Designing an antibody Fv against an alphaproteobacterial thioredoxin

The target is a thioredoxin protein from Alphaproteobacteria: MLKKLDQIEEARKLGDPVALERELAANPDNHEARLKLAKILNVEGRRDEAAEHLLQIMRKDRAFDDDGARRQLLQFFEVWGFKDPATVAARRKLSAMLFS

The starting antibody Fv, numbered sequentially along each chain, is: VH: QVQLVQSGAEVKKPGSSVKVSCKASGGKLKKQLFSWVRQAPGQGLEYLGYIVTEDGDTNYNEKFKGRVTITADKSTSTAYMELSSLRSEDTAVYYCARNAYLYKKGSPTELVWGQGTMVTVSS VL: DVVMTQSPLSLPVTLGQPASISCRSSQSLVESNGETYLNWFQQRPGQSPRRLIYKGSTRQSGVPDRFSGSGSGTDFTLKISRVEAEDVGVYYCMQVVDEQMTFGQGTKLEIK

This is the structural model for those sequences.
């Protein structure tokens, strides 16, 4: 519960998701914008989309923000729970990526 | 040149636990992924799980969930695998393997293996 | 569960001749991003395993180019173009598409 409230409060500071989507259309490698968008999508309940954006950062630059995309994904898992379908699906993709 | 050195062979009774260590030395050792694999005599390879040393994130083969615990000590670059409620079927050589999971695009870090640790479970 | 089936389980080969090892999975190993999550390992007698191939066809650094991986979906092949004495050992495929990370049964390659 406290971790969910922290995520909601953080997302309020991140701005307009439509503007972030436009930034990403112009520059798909803007990892900072993609990370912000993932946090907003998570609060909106769009869990699979949020996870996929973080996985996309890791495909291109695992070192971004000191492993920040993976760390953020793990924080989502803590709130979603280990049995949630989005957690299960994203964990599979994360594990596969770590071994390749 | 990263090298992995595992703890020595162990003989255990059924129902007990074993904890095998795997120490990484040489090269850059931060933010590593350690994996554990076992091989029963005359049999194939079987995956147990992994740990990411930086934050302790683990993932286990469901077959062993509840009996296997993988931990790490980042300060000594050592991973541990503990298997509880041992049975004769757990007799195997246990291997650790390691790679640096944090890399940019291009070739992934080479997967380095320990020498193996024989664990024998018998009465 | 993803089941991995190798064939043959025993492969006697004449020195200098090609060898081919097959691996079948019960489910596709190709993810939505187009990547293939299949590894090949070699274990020489008395030694730890080593990875030869990852992502279905990419050779690990230091692996001779006589080793190649191919295939897609559920059917995969490891080929050795010219078998050398040092290639004796057991070869395993491994799926990494889910958390169980299942190995095949192994193929024992021997010089006849």
């Amino acid at each position: 519960m406290l971790k969910k409230l922290d995520q909601i409060e953080e997302a309020r500071k991140l701005g307009d998701p439509v503007a972030l989507e436009r930034e990403l259309a112009a520059n798909p490698d803007n990892h900072e914008a993609r990370l912000k968008l993932a946090k907003i999508l998570n609060v909106e309940g769009r869990r699979d989309e949020a996870a996929e954006h973080l996985l996309q950062i890791m495909r291109k630059d695992r070192a971004f923000d000191d492993d920040g995309a993976r760390r953020q994904l793990l924080q989502f898992f803590e709130v979603w729970g280990f049995k949630d379908p989005a957690t299960v699906a994203a964990r599979r993709k994360l594990s596969a990526m770590l071994f390749s | 040149q990263v090298q992995l050195v595992q703890s020595g062979a162990e003989v255990k009774k059924p129902g007990s636990s074993v904890k095998v260590s795997c120490k990484a030395s040489g090269g850059k050792l931060k933010k590593q992924l350690f994996s554990w694999v076992r091989q029963a005599p005359g049999q194939g390879l079987e995956y147990l799980g992994y740990i990411v040393t930086e934050d302790g994130d683990t993932n286990y083969n469901e077959k062993f969930k509840g009996r296997v615990t993988i931990t790490a000590d980042k300060s000594t670059s050592t991973a541990y695998m503990e298997l509880s409620s041992l049975r004769s079927e757990d007799t195997a050589v246990y291997y650790c393997a390691r790679n640096a999971y944090l890399y940019k695009k291009g070739s992934p870090t080479e997967l380095v293996w320990g020498q193996g640790t024989m664990v024998t479970v018998s009465s | 569960d993803v089941v991995m089936t190798q064939s043959p389980l025993s492969l006697p080969v004449t020195l200098g001749q090609p060898a081919s090892i097959s691996c079948r999975s019960s489910q596709s190993l190709v993810e939505s991003n187009g990547e293939t999550y299949l590894n090949w390992f070699q274990q020489r007698p008395g030694q730890s395993p080593r990875r030869l191939i990852y992502k279905g066809s990419t050779r690990q650094s230091g692996v001779p180019d006589r080793f190649s991986g191919s295939g897609s979906g559920t059917d995969f092949t490891l080929k050795i173009s010219r078998v050398e004495a040092e290639d004796v050992g057991v070869y395993y495929c491994m799926q990494v598409v889910d958390e169980q990370m299942t190995f095949g049964q192994g193929t024992k390659l021997e010089i006849k």

All structures and binding effects here are inferred by computation rather than observed.

The first trial makes light-chain Y37->Q. With it in place, predicted binding is about the same as for the starting design, which remains the reference, meaning the best design so far. The tyrosine rests against target A96 and S100, while glutamine finds no lasting partner. Light-chain M94 gains a contact with target F99, which may offset the loss.

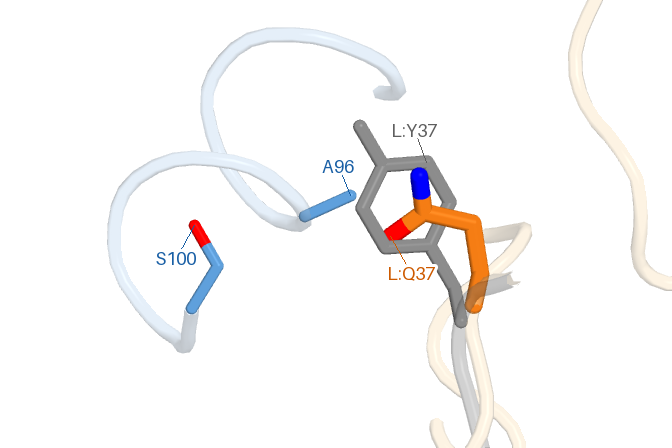
Light-chain Y37->Q near target A96 and S100, with the old side chain gray, the new one orange and target residues blue. Each close-up shows one of several predicted models, with close polar atoms joined by dashes; the description keeps to bonds found in a majority of the models.

The second trial combines heavy-chain Y50->E and L102->I with light-chain S32->T. Applied to the reference, the set is predicted to strongly disfavor binding and is dropped. Heavy-chain Y50 hydrogen-bonds to target S95 and lies against L98 and F99, heavy-chain L102 touches target R62 and D67, and light-chain S32 has no regular partner. The variant cannot be placed reliably on the target. A carboxylate beside hydrophobic residues is a likely culprit, though the mutations are not tested separately.

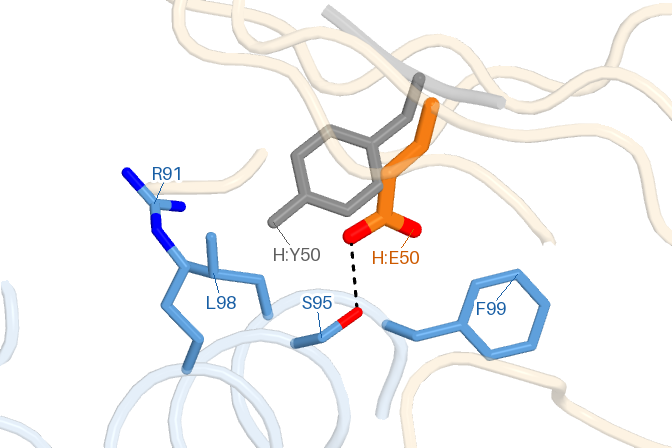
Heavy-chain Y50->E with target R91, S95, L98 and F99.

Heavy-chain T109->S leaves the binder's predicted hold essentially as it was, and the reference stays. Neither residue makes sustained contact with the target from this part of CDR-H3, so losing a methyl group probably matters little.

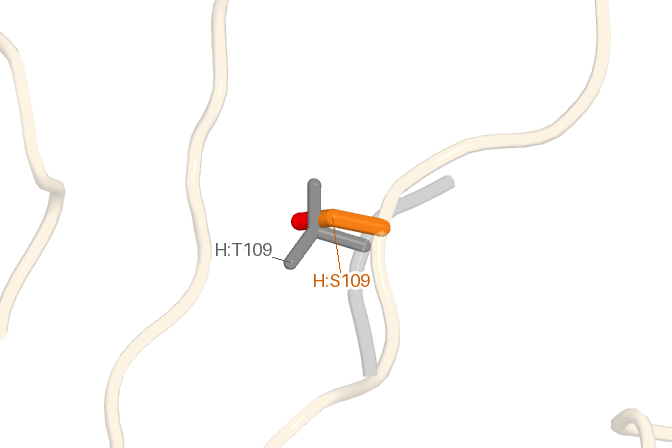
Heavy-chain T109->S, with no target residue near enough to draw.

After heavy-chain Y101->S, the modelled interface is plausibly far less stable, so tyrosine stays. This CDR-H3 residue packs against target D67, R70 and L98, hydrogen-bonds to D67 and R70, and reaches R62 through a backbone hydrogen bond. Serine bonds only to R62. Its heavy-chain neighbors suffer too: L102 loses its packing and Y103 its hydrogen bond to target R62. The ring seems to both fill space and position the loop.

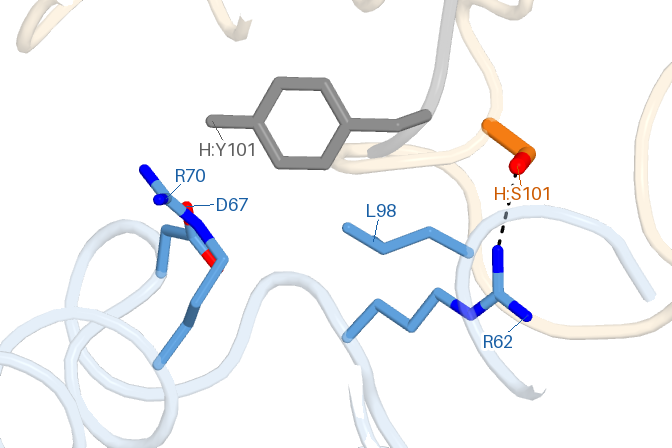
Heavy-chain Y101->S with target R62, D67, R70 and L98.

The next trial makes heavy-chain Y101->E. With glutamate in place, predicted binding is far weaker than for the reference, and the mutation is discarded. Glutamate could in principle pair with target R62 or R70, but no dependable bound structure emerges. Together with the serine result, this suggests that a polar group cannot replace the ring's broad surface.

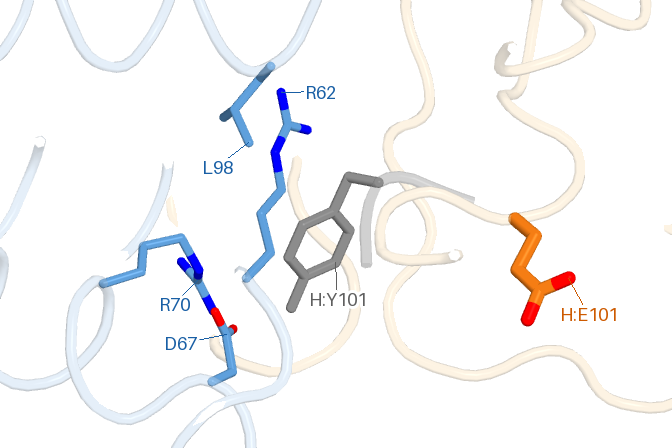
Heavy-chain Y101->E, laid onto the earlier design's pose, with target R62, D67, R70 and L98.

Applied to the reference, heavy-chain Y103->W is predicted to be roughly binding-neutral and is not kept. Tryptophan still leans on target R62 but gives up the tyrosine's hydrogen bonds to R62 and the S100 backbone. Those bonds appear dispensable, at least when a large ring remains.

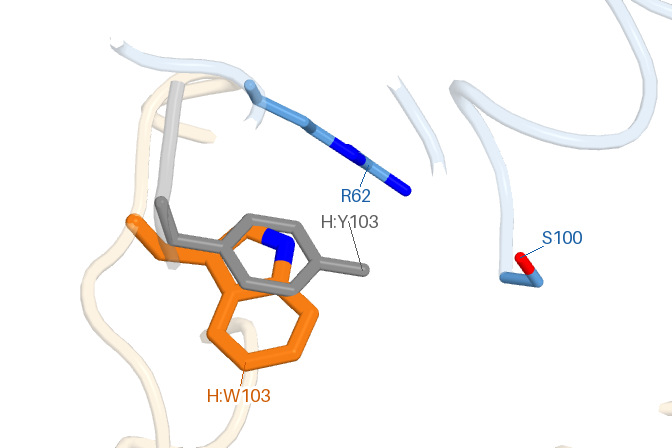
Heavy-chain Y103->W with target R62 and S100.

Heavy-chain E54->R leaves the predicted hold on the target tighter, and this variant becomes the reference. The CDR-H2 glutamate has no stable partner. Arginine packs against target D66 and R71, forms a salt bridge with D66 and hydrogen-bonds to its backbone, while heavy-chain V52 settles against target R70. Engaging the acidic D66 apparently outweighs bringing a positive charge close to R71.

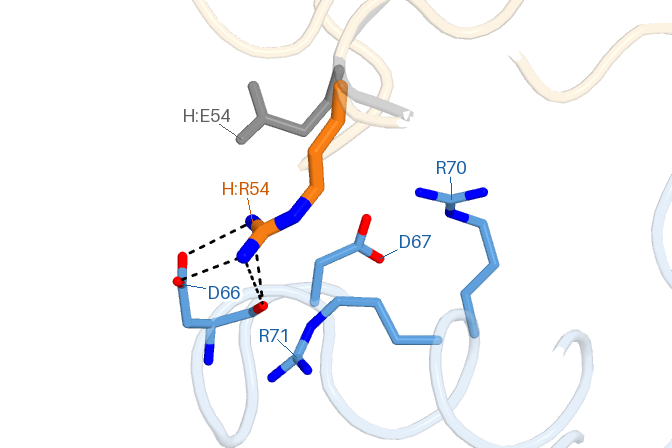
Heavy-chain E54->R with target D66, D67, R70 and R71.

After light-chain E99->N in CDR-L3, the modelled interface is plausibly as stable as before, and the reference is unchanged. Glutamate lies against target R91 and R92 without a salt bridge, which may explain why its charge is expendable. Asparagine keeps the R92 contact. Heavy-chain V52 loses its contact with target R70, and heavy-chain Y103 its hydrogen bond to target R62, at no evident net cost.

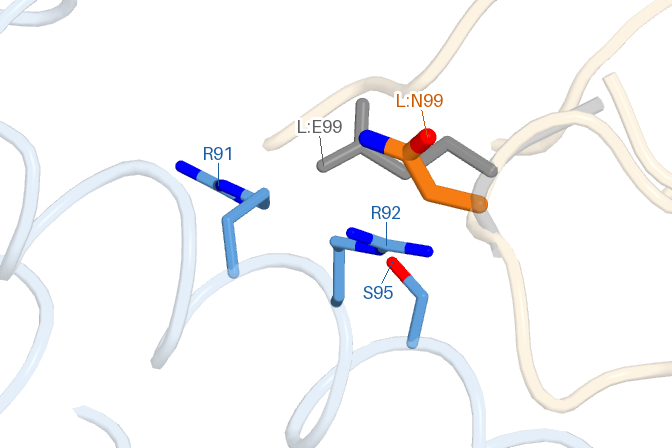
Light-chain E99->N with target R91, R92 and S95.

With heavy-chain V52->E in place, computed binding is far weaker than for the reference, so valine is retained. Valine sits against target R70, whereas the glutamate variant has no trustworthy placement. A nearby arginine does not guarantee a salt bridge. Target D67 and L98 are also close, and a longer, charged side chain may be repelled or buried there.

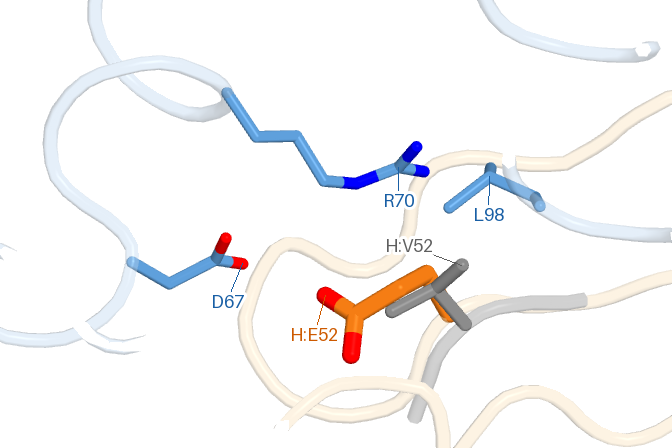
Heavy-chain V52->E with target D67, R70 and L98.

The tenth trial combines heavy-chain K31->H with light-chain E35->D and V97->H. Applied to the reference, these are predicted to favor binding, and all three are carried forward. In CDR-H1, histidine trades the lysine's salt bridge with target D66 for a glancing contact. Light-chain position 35 has no consistent contact either way. Light-chain H97 keeps the backbone hydrogen bond to target R92 and adds side-chain hydrogen bonding to it. That could explain the gain, but no mutation can be credited alone.

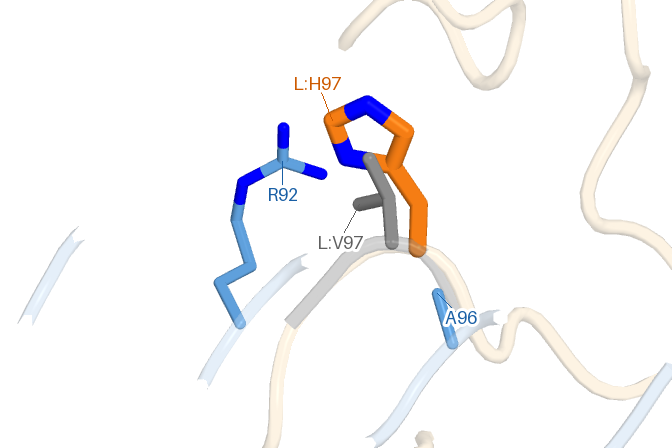
Light-chain V97->H with target R92 and A96.

Heavy-chain D57->Y with light-chain Y37->I and D98->R leaves the predicted hold looser, and the set is dropped. Heavy-chain Y57 spreads over target L74, F77, R91 and L94, but replaces the aspartate's salt bridge to R91 with a hydrogen bond. Light-chain I37 keeps target A96 and loses S100. Light-chain R98 puts a positive charge beside target R92, which the aspartate only grazed, and light-chain H97 loses its side-chain bond to R92. Extra packing seems not to repay the poorer charge matching, though the causes are entangled.

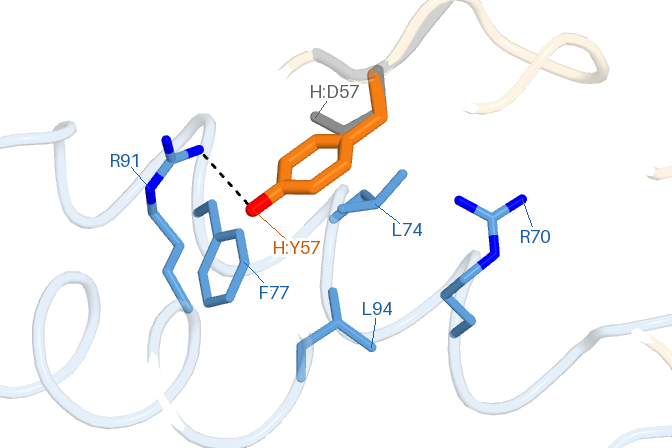
Heavy-chain D57->Y with target R70, L74, F77, R91 and L94.

After heavy-chain N59->Y in CDR-H2, the modelled interface is plausibly less stable, so asparagine stays. It only brushes target S95, while tyrosine packs against R91 and S95. Other contacts appear, including a salt bridge from heavy-chain R54 to target D67. However, target F99 loses its packing with heavy-chain Y50 and its backbone hydrogen bond with light-chain N39. The added bulk may shift the binder away from a more valuable fit around F99.

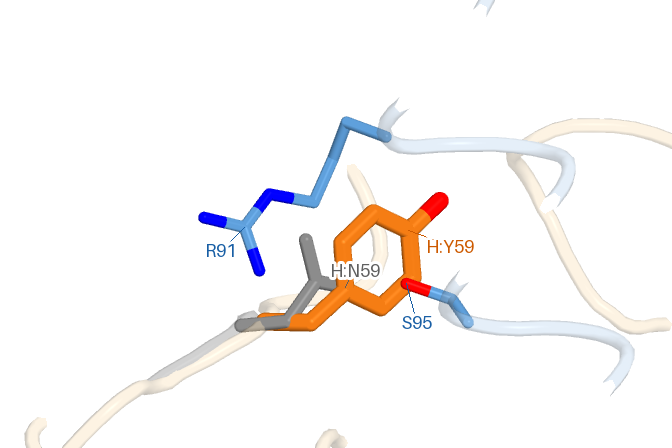
Heavy-chain N59->Y with target R91 and S95.

Next come heavy-chain H31->N and R54->K with light-chain H97->D. With these in place, predicted binding is far weaker than for the reference, and none is kept. Heavy-chain N31 loses the faint contact with target D66. Heavy-chain K54 keeps the D66 salt bridge and touches target D67, but lacks arginine's backbone hydrogen bond and its packing on D66 and R71. Light-chain D97 gains a salt bridge to target R92 as light-chain E31 loses its own. Heavy-chain Y103 also releases target R62, and light-chain N39 releases target F99. The blame cannot be divided, but matching charges alone looks insufficient.

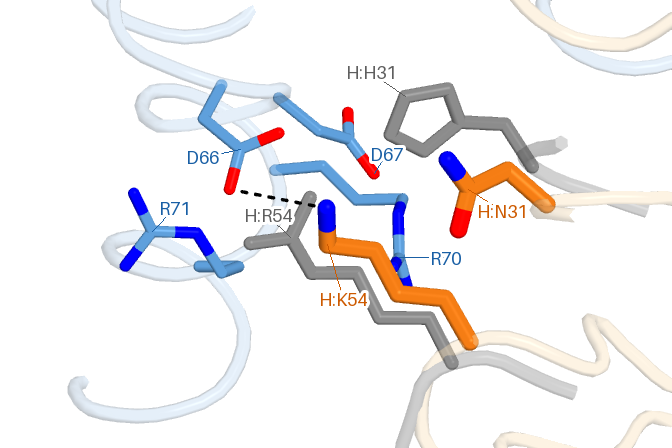
Heavy-chain R54->K and H31->N with target D66, D67, R70 and R71.

Applied to the reference, heavy-chain H31->R and S35->Y with light-chain M101->W are predicted to disfavor binding and are set aside. Heavy-chain R31 restores a salt bridge to target D66. Heavy-chain Y35 keeps serine's contact with target F99 and adds a hydrogen bond to the L98 backbone, while light-chain W101 covers target S95 and F99 as methionine does. Yet F99 changes partners, leaving heavy-chain L33, Y47 and Y50 for light-chain N39, F41 and M94. The larger rings may be crowding it out of its original seat.

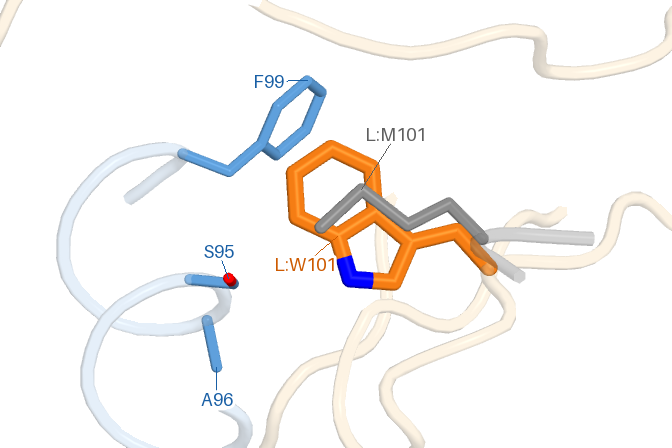
Light-chain M101->W with target S95, A96 and F99.

Heavy-chain L33->T, Y50->S and R54->W together leave the predicted hold far looser, and the reference stands. In the reference, L33 and Y50 cover target L98 and F99, and R54 pairs with target D66. The variant has no reliable bound arrangement, so its contacts are unknown. Removing hydrophobic cover and a charge pair at once is a reasonable explanation.

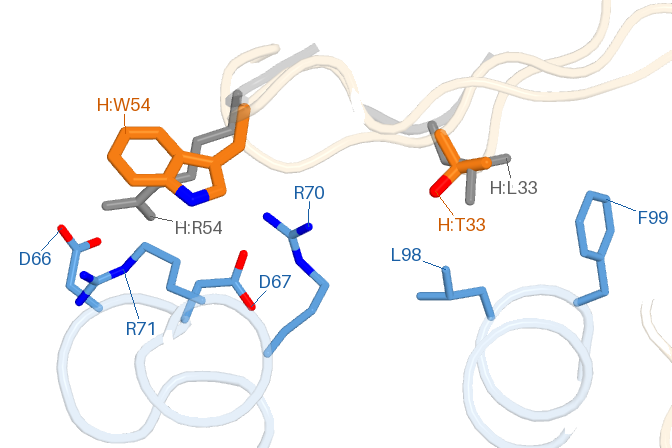
Heavy-chain R54->W and L33->T, laid onto the earlier design's pose, with target D66, D67, R70, R71, L98 and F99.

After heavy-chain P108->K, the modelled interface is plausibly as stable as before, and the mutation is not adopted. Neither proline nor lysine engages the target steadily from this CDR-H3 position, which may be why a change in both rigidity and charge is tolerated.

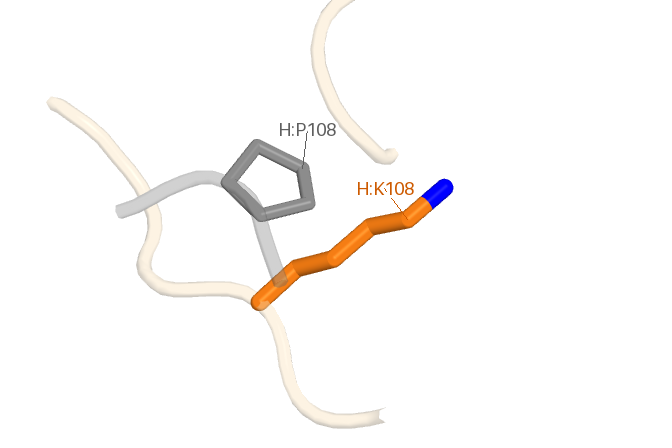
Heavy-chain P108->K, with the old binder laid onto the new pose and no target residue near enough to draw.

The best design overall carries heavy-chain K31->H and E54->R with light-chain E35->D and V97->H. It is predicted to bind far better than the start, and its interface is modelled with confidence.

Its sequence is: VH: QVQLVQSGAEVKKPGSSVKVSCKASGGKLKHQLFSWVRQAPGQGLEYLGYIVTRDGDTNYNEKFKGRVTITADKSTSTAYMELSSLRSEDTAVYYCARNAYLYKKGSPTELVWGQGTMVTVSS VL: DVVMTQSPLSLPVTLGQPASISCRSSQSLVESNGDTYLNWFQQRPGQSPRRLIYKGSTRQSGVPDRFSGSGSGTDFTLKISRVEAEDVGVYYCMQVHDEQMTFGQGTKLEIK

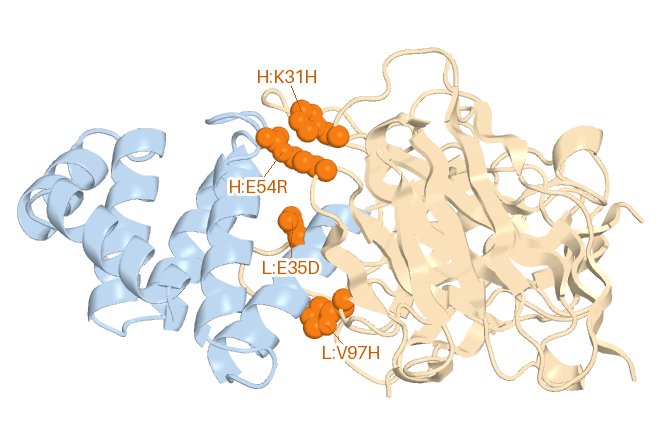
The whole final complex, with the target pale blue, the binder pale orange and side chains that differ from the start as orange spheres.

The predictions favor a binder that cradles the target's hydrophobic L98 and F99. Heavy-chain L33, S35, Y47 and Y50 and light-chain V96 and M101 line that pocket, while light-chain N39 and R51 hydrogen-bond to the F99 backbone. The existing sizes seem to suit it, since sets that enlarge its lining or make it more polar fare worse. Beside it, the predictions favor tyrosine over serine or glutamate at heavy-chain 101, and compact, nonpolar valine over glutamate at heavy-chain 52.

Around that core, they favor well-placed polar partners: arginine at heavy-chain 54 for target D66, acidic residues at heavy-chain 55 and 57 for target R70 and R91, and light-chain E31 and H97 for target R92. Of these, only the arginine's benefit is isolated by a single mutation. Light-chain 37 and 99 and heavy-chain 103, 108 and 109 tolerate the single substitutions tried. The predictions argue against putting acids in the core, placing positive charge beside target R92, and adding bulk that wins new contacts while unseating target F99.